The target is a putative pterin-4-alpha-carbinolamine dehydratase from Alphaproteobacteria.

Target sequence: MVEKIPADAWALMSSGLPAWKKLEGSDAIKRVIKFDNFNQAWGFMTRIALEAERINHHPEWLNIYGKVEVTLTTHECDGLSERDIILARFIDATVHEMTTNQEKEHA

Starting binder sequence: SRHRLEALKRMFAAPKEARAAGELTDEEFFSELVRLAIELMAEIRRVKKAGDDEGLYEELLELLEAFRAYFQSAFKFQ

Structure prediction before any mutation:
């Protein structure tokens, strides 16, 4: 059984996920990531897909060329759970790694 | 009362020590932080509603601020 995170506990933890927006009307968080090209977007999505399958927790997402919109929520508790935090952090780490590597290649 | 505060302090310290020792995966570590956040906020709500121990409430708020600062740091990659 997955426990839903209460709103005040979420508010406390959201300070560690500043790139994610809490959606109105649904207990979910969303991040929009824009990559320079489709290859980067596809590479990102491939990394997230493998991690999502490993932890058995999958995002709702949309990809258009270099843009990826990711929405996280936990169906089992009709809201946000620790699984959403864990996957959000992995996504943030992946974006950070990919943008940091690009900067080093152009330096 | 104060037993719960001390338990919360241990819940804050123990995962940090275990992570530093390589004894927790990232998933386990952040799962413990989520559990702490939930229990800390529940205790703060309880003590505030009771309104009968301002000193305990103040100590809980200090712990909250320490956790907030730590949680922000724990999610940083730089």
């Amino acid at each position: 059984m997955v426990e839903k995170i209460p709103a005040d506990a979420w508010a406390l933890m959201s300070s560690g996920l500043p790139a994610w927006k809490k959606l109105e009307g649904s207990d979910a968080i969303k991040r929009v990531i824009k990559f320079d090209n489709f290859n980067q977007a596809w590479g990102f999505m491939t990394r997230i897909a493998l991690e999502a399958e490993r932890i058995n927790h999958h995002p709702e997402w949309l990809n258009i060329y270099g843009k990826v919109e990711v929405t996280l929520t936990t169906h089992e508790c009709d809201g946000l759970s620790e699984r959403d935090i864990i996957l959000a952090r992995f996504i943030d780490a992946t974006v950070h790694e990919m943008t940091t590597n690009q900067e080093k290649e152009h330096a | 009362s104060r037993h719960r505060l001390e338990a919360l302090k241990r819940m804050f310290a123990a995962p940090k020590e275990a992570r530093a020792a390589g004894e927790l995966t990232d998933e386990e570590f952040f799962s413990e932080l989520v559990r702490l956040a939930i229990e800390l906020m529940a205790e703060i709500r309880r003590v505030k509603k009771a309104g009968d121990d301002e000193g305990l409430y103040e100590e809980l708020l200090e712990l909250l601020e320490a956790f907030r600062a730590y949680f922000q740091s724990a999610f940083k990659f730089q």

All structures and binding effects described here are computed predictions, not measurements.

## Design 1: Phe77Pro

The binder's Phe77 sits in a loop and rests against the target's Asp92, Ala93 and His96. The Phe77Pro variant is predicted to bind about as well as the starting design, which remains the incumbent. Proline keeps the Ala93 and His96 contacts, which may be enough here. Elsewhere, binder Arg68 gains a backbone hydrogen bond with target Ser15, and binder Glu27 loses its salt bridge to target Arg54.

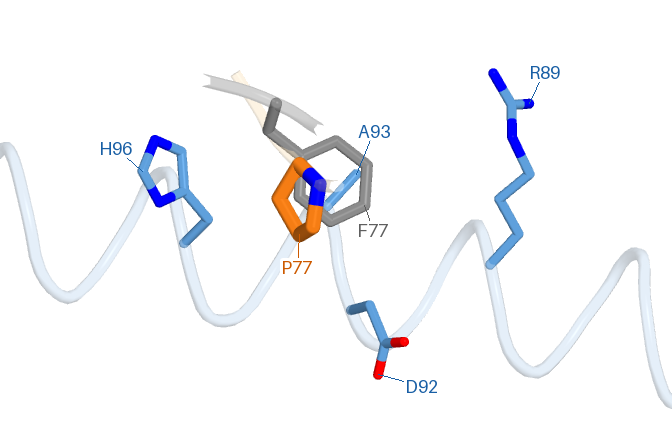
Phe77Pro, with the old side chain in gray, the new one in orange, and target Arg89, Asp92, Ala93 and His96 in blue. Each close-up shows one of several predicted models, with close polar atoms joined by dashes; the text goes by what most predictions agree on, which may be fewer bonds.

## Design 2: Phe67Trp

Phe67, in the binder's third helix, touches target Leu12. Benchmarked against the incumbent, the Phe67Trp variant ranks lower for predicted binding and is dropped. Tryptophan reaches target Met13 as well as Leu12, but binder Ala37 loses Met13. The larger ring may disturb the neighboring packing.

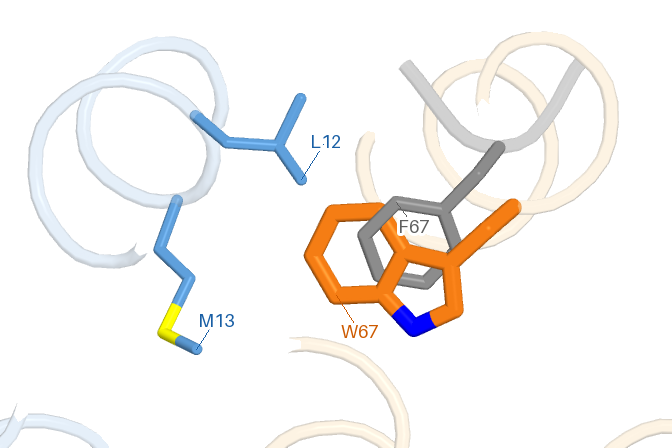
Phe67Trp beside target Leu12 and Met13.

## Design 3: Arg68Met

The binder's Arg68, also in the third helix, lies against target Leu12. Predicted binding under Arg68Met is severely impaired, so arginine stays. The variant cannot be placed reliably on the target, leaving no contacts to explain the loss.

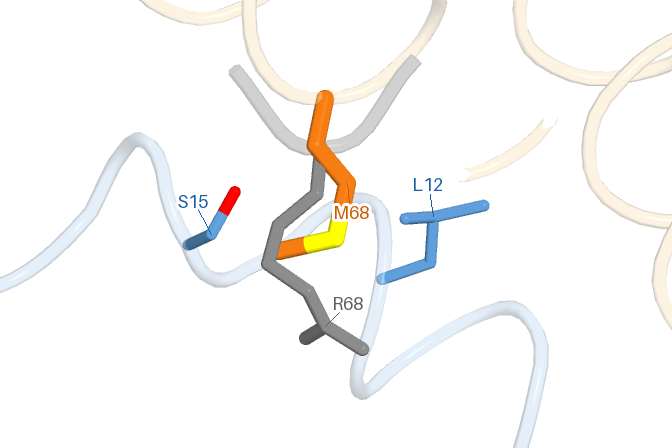
Arg68Met with target Leu12 and Ser15.

## Design 4: Phe30Trp and Arg68Trp

Tryptophan replaces both Phe30, which meets target Arg89 from the binder's second helix, and Arg68, which meets target Leu12. Applied to the incumbent, the pair is predicted to strongly disfavor binding and is discarded. No dependable model of the complex emerges. Added bulk could be the cause, but the effects of the two changes cannot be separated.

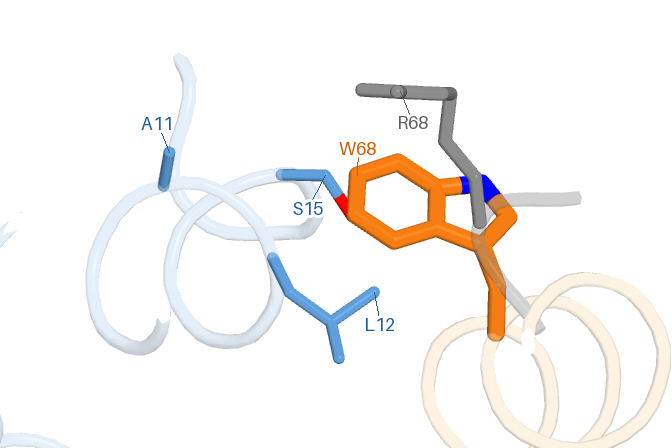
Arg68Trp with target Ala11, Leu12 and Ser15.

## Design 5: Arg68Val

This change puts a short, branched side chain where binder Arg68 contacts target Leu12. Summed up briefly, the prediction for Arg68Val is far worse, and the incumbent stands. The bound arrangement is again uncertain. Since methionine and valine each fare badly alone, hydrophobicity seems insufficient, and arginine's charge or long polar reach may matter.

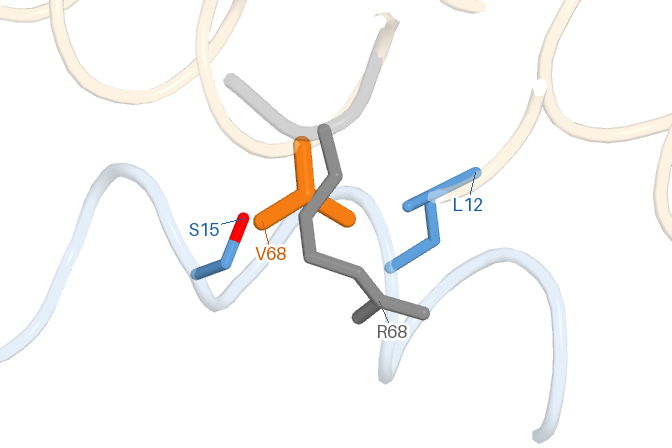
Arg68Val near target Leu12 and Ser15.

## Design 6: Pro15Ile

Pro15 lies in the binder's first helix and has no lasting contact with the target. The Pro15Ile variant is predicted to bind better and becomes the incumbent. Isoleucine makes no steady contact either, though binder Phe67 now reaches target Met13. Proline lacks the backbone NH used in helical hydrogen bonding, so replacing it may steady the fold behind the interface.

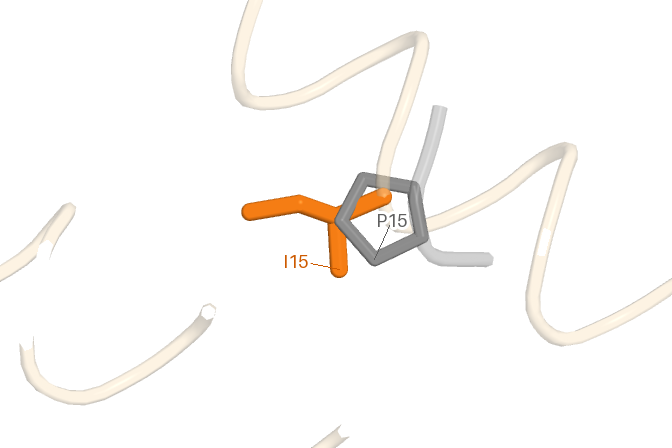
Pro15Ile, with no target residue near enough to be shown.

## Design 7: Ser31Tyr and Arg45Lys

In the binder's second helix, Ser31 hydrogen-bonds to target Glu82 and Arg45 forms a salt bridge with target Asp8. Against the incumbent, the variant with Ser31Tyr and Arg45Lys ranks lower for predicted binding, and neither change is kept. Lysine preserves the salt bridge, while tyrosine leans on Glu82 without the hydrogen bond. Binder Glu27 also parts from target Arg54, and binder Phe67 from target Met13. These losses may explain the decline, but either change could be responsible.

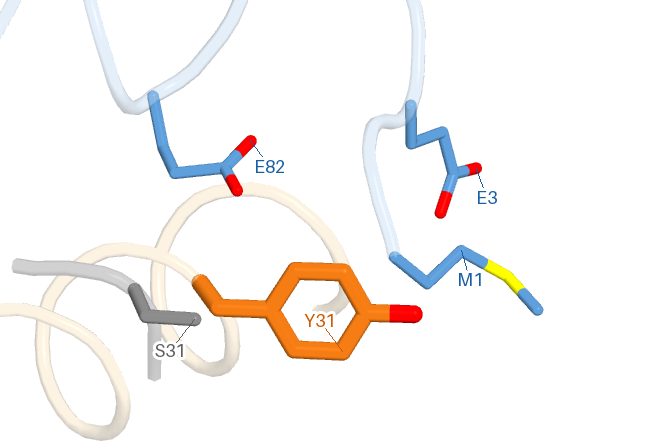
Ser31Tyr with target Met1, Glu3 and Glu82.

## Design 8: Arg45Val

Here binder Arg45, the salt-bridge partner of target Asp8, changes alone. Modelled binding under Arg45Val is greatly impaired, and the change is rejected. Valine only grazes Asp8, and the binder's polar links from Glu27 to target Arg54 and from Ser31 to target Glu82 also disappear. A long, positive side chain here probably helps hold the whole helix in position.

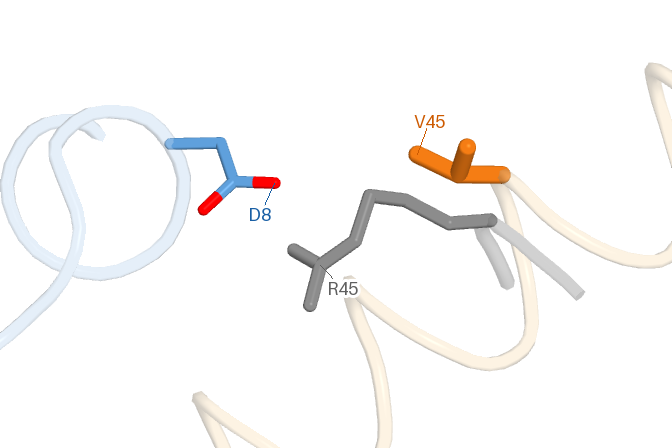
Arg45Val opposite target Asp8.

## Design 9: Phe77Pro

In the incumbent carrying Ile15, loop residue Phe77 still contacts target Asp92, Ala93 and His96. Applied to this background, Phe77Pro is predicted to disfavor binding and is not adopted. Proline now touches only His96. Losing Ala93 as well as Asp92 may be what separates this result from design 1.

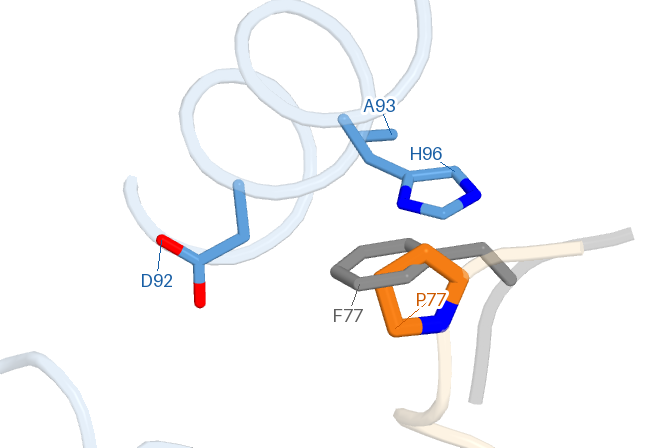
Phe77Pro beside target Asp92, Ala93 and His96.

## Design 10: Glu27Asp

Glu27, in the binder's second helix, pairs with target Arg54 and touches Ile86, while lying near the target's similarly charged Glu51. In a word, the prediction for Glu27Asp is neutral, so glutamate stays. The shorter acid gives up Ile86 but keeps both the salt bridge and the proximity to Glu51, and binder Val34 picks up target Ile85. The unchanged charge pattern may account for the tie.

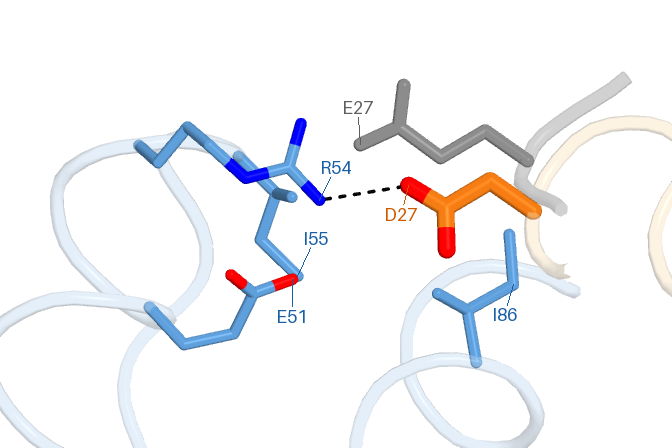
Glu27Asp among target Glu51, Arg54, Ile55 and Ile86.

## Design 11: Gly55Glu and Phe71Ile

Both changes fall in the binder's third helix, where Gly55 has no persistent target contact and Phe71 rests on target Met13 and Gly16. The variant with Gly55Glu and Phe71Ile is predicted to bind far better and becomes the incumbent.

Ile71 sits against target Leu12 and Met13, while Glu55 forms no steady contact. Binder Leu33 gains Met13 as binder Phe67 loses it. Target Arg89 gains a backbone hydrogen bond with binder Phe75 and a contact with binder Phe77, and is no longer near the binder's positive Arg19. The smaller isoleucine may let the helices seat more closely, and glutamate should support a helix better than glycine, but neither change can be credited alone.

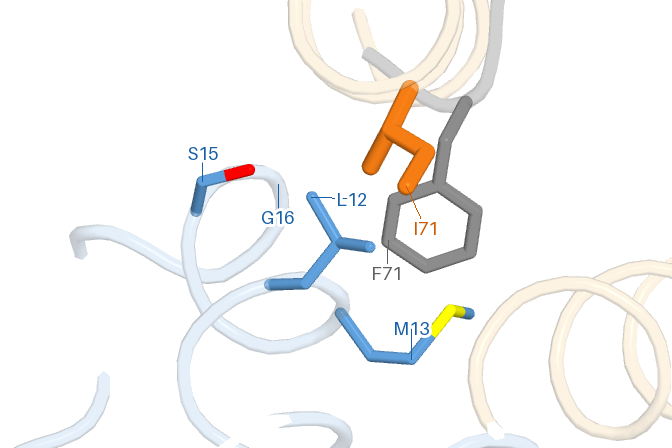
Phe71Ile with target Leu12, Met13, Ser15 and Gly16.

## Design 12: Leu64Tyr and Phe67Val

Leu64 and Phe67 both press against target Leu12 from the binder's third helix. Benchmarked against the incumbent, the variant with Leu64Tyr and Phe67Val ranks far lower for predicted binding and is set aside. Its position on the target is unresolved. Enlarging one side chain while shrinking the other may spoil the fit around Leu12, though no contacts are available to confirm this.

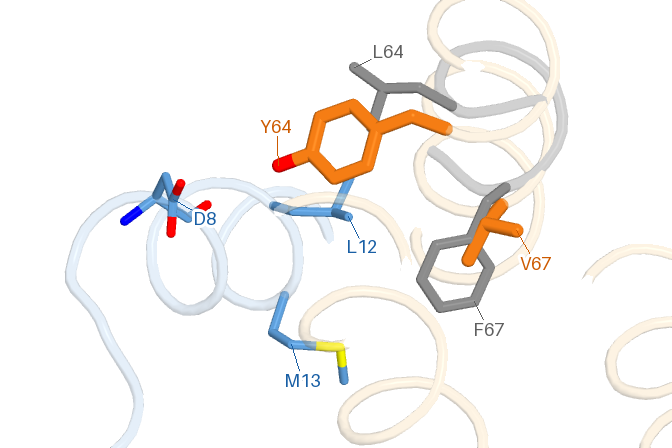
Leu64Tyr and Phe67Val overlaid on the incumbent's pose, with target Asp8, Leu12 and Met13.

## Design 13: Ala21Gly and Phe77Pro

Ala21, in the binder's first helix, has no stable target contact, while loop residue Phe77 now touches target Arg89, Asp92, Ala93 and His96. Predicted binding under Ala21Gly and Phe77Pro is preserved, and the incumbent is unchanged. Glycine adds no contact, and proline holds Ala93 and His96 as in design 1. Both changes seem tolerated, although opposing effects could cancel.

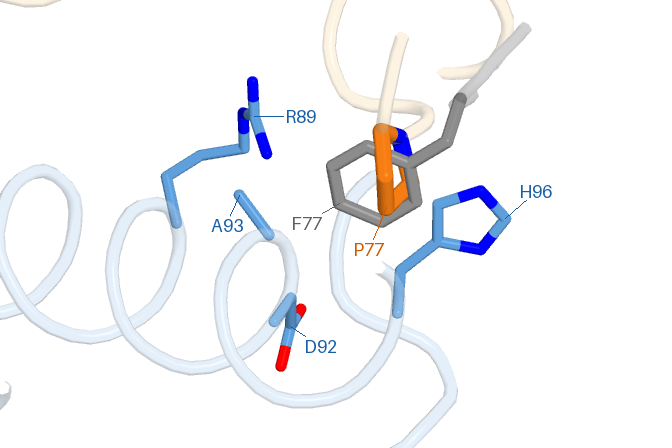
Phe77Pro near target Arg89, Asp92, Ala93 and His96.

## Design 14: Ser31Arg and Phe67Val

Binder Ser31 hydrogen-bonds to target Glu82, and binder Phe67 contacts target Leu12. Applied together to the incumbent, Ser31Arg and Phe67Val are predicted to be binding-neutral and are not carried forward. Arginine lies along Glu82 and forms a salt bridge with it. Valine still reaches Leu12, though binder Met41 no longer does. This casts suspicion on Leu64Tyr in design 12, unless the new salt bridge is masking a cost of valine.

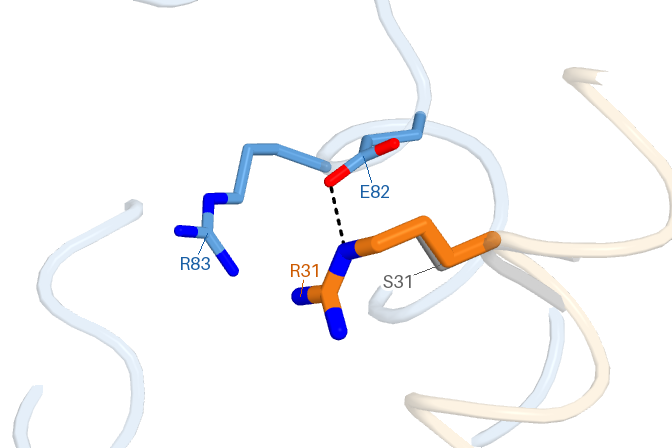
Ser31Arg with target Glu82 and Arg83.

## Design 15: Phe77Pro

This design changes only the binder's Phe77, which spans target Arg89, Asp92, Ala93 and His96. The one-word verdict on predicted binding for Phe77Pro is neutral, and phenylalanine stays. Proline retains all of these partners except Arg89, and binder Phe67 regains target Met13. Proline ties whenever it keeps Ala93 along with His96, suggesting that covering this patch matters more than having an aromatic ring.

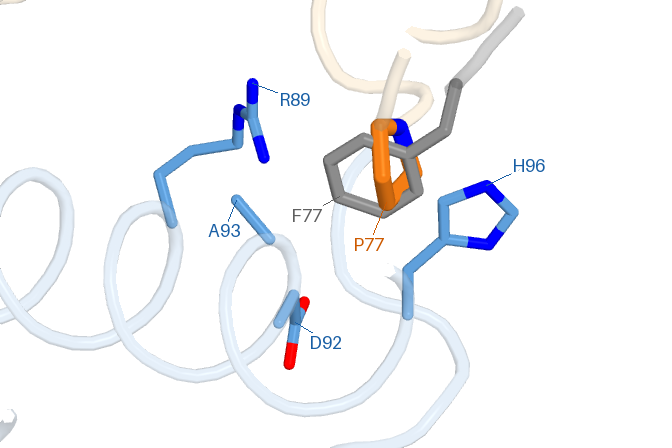
Phe77Pro alongside target Arg89, Asp92, Ala93 and His96.

## Design 16: Phe30Ile

Phe30, in the binder's second helix, now lies against target Ile85, Ile86 and Arg89. The Phe30Ile variant is predicted to bind better and becomes the incumbent. Isoleucine keeps the same partners. Target Arg89, however, loses its backbone hydrogen bond with binder Phe75 and its contact with binder Phe77, and is again close to binder Arg19. The contacts therefore do not explain the gain, although a compact aliphatic side chain may fit the target's isoleucines more snugly.

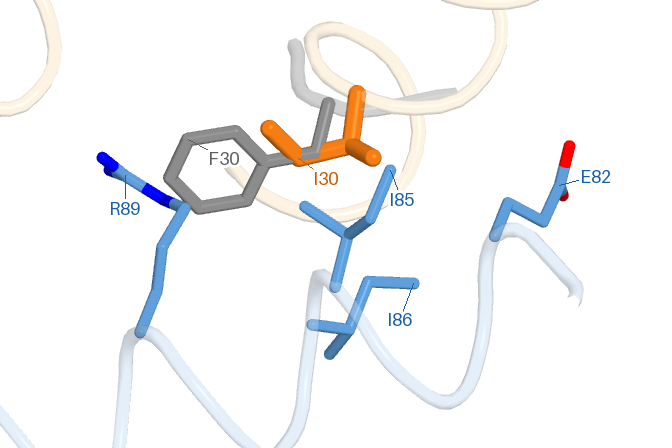
Phe30Ile with target Glu82, Ile85, Ile86 and Arg89.

## Design 17: Asp26Glu

Asp26, in the binder's second helix, only brushes target Arg89. Compared with the incumbent, the Asp26Glu variant ranks about equally for predicted binding and is not kept. The longer acid forms a salt bridge with Arg89, and binder Phe75 recovers its backbone hydrogen bond to that residue. The cost of ordering and partly desolvating charged side chains may offset these gains.

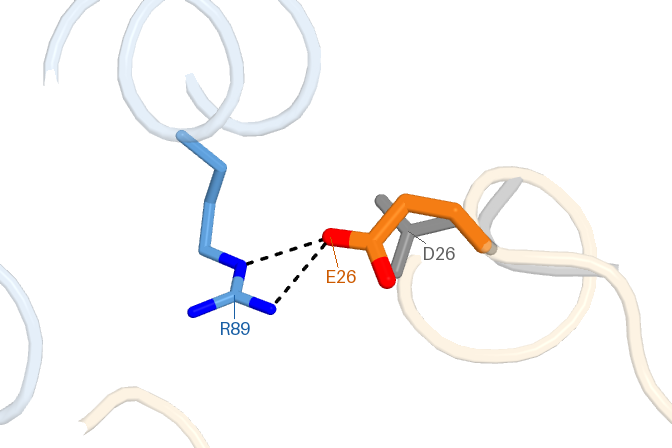
Asp26Glu beside target Arg89.

## Design 18: Met41Arg

Met41, further along the binder's second helix, contacts target Asp8, Ala9 and Leu12. Computed binding under Met41Arg is preserved, so the incumbent stands. Arginine keeps Asp8 and Ala9 and adds a salt bridge to Asp8, but loses Leu12. This looks like an even trade of hydrophobic packing for a charge pair.

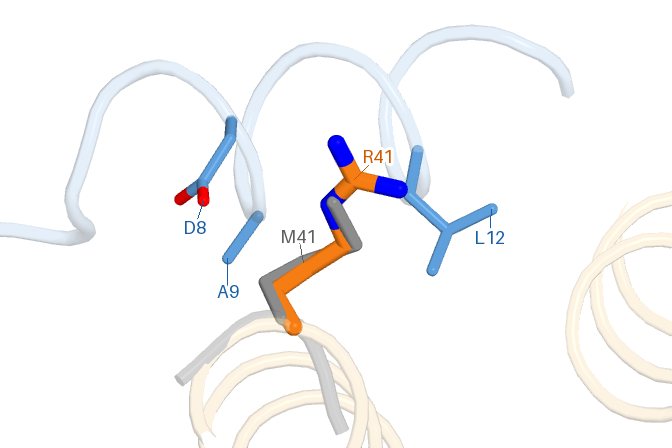
Met41Arg with target Asp8, Ala9 and Leu12.

## What this target wants from a binder

The best overall is design 16, which carries Pro15Ile, Phe30Ile, Gly55Glu and Phe71Ile. It is predicted to bind far better than the start, and its interface is modelled with confidence.

Final binder sequence: SRHRLEALKRMFAAIKEARAAGELTDEEFISELVRLAIELMAEIRRVKKAGDDEELYEELLELLEAFRAYIQSAFKFQ

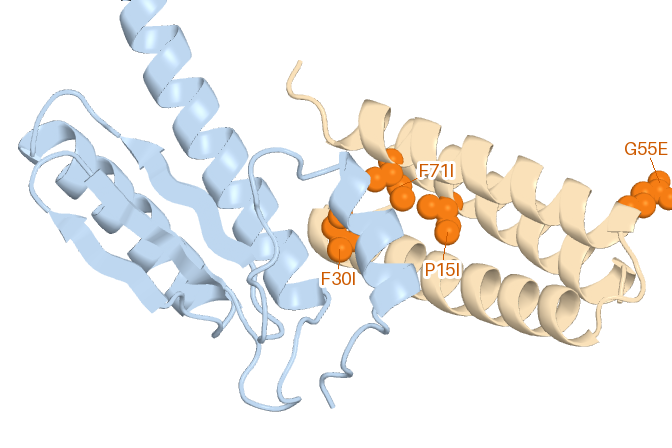
The final complex, with the target in pale blue, the binder in pale orange, and side chains that differ from the start as orange spheres.

The predictions favor a hydrophobic face over target Leu12 and Met13, supplied by binder Leu33, Val34, Ala37, Met41, Leu64, Phe67 and Ile71. Binder Ile30 and Phe75 cover the patch around target Ile85 and Arg89, while position 77 does best when it reaches both target Ala93 and His96. Moderate size appears preferable to bulk. Isoleucine outranks phenylalanine at binder position 30, and may do so at 71, where it appears only alongside Gly55Glu. Away from the interface, helix-friendly residues seem preferable to Pro15 and possibly Gly55.

Around that core, the predictions favor keeping binder Arg68 against target Leu12 and a long, positive side chain at position 45 facing target Asp8. Either acid at binder position 27 can pair with target Arg54, and position 31 seems to suit a polar partner for target Glu82. Extra salt bridges from positions 26 or 41 bring no predicted gain.

The single changes the predictions most disfavor are hydrophobic replacements of Arg68 and valine at 45, followed by tryptophan at 67. Proline at 77 is neutral at best. Tryptophan at 30 and tyrosine at 31 or 64 also warrant caution, though each appears only together with another change.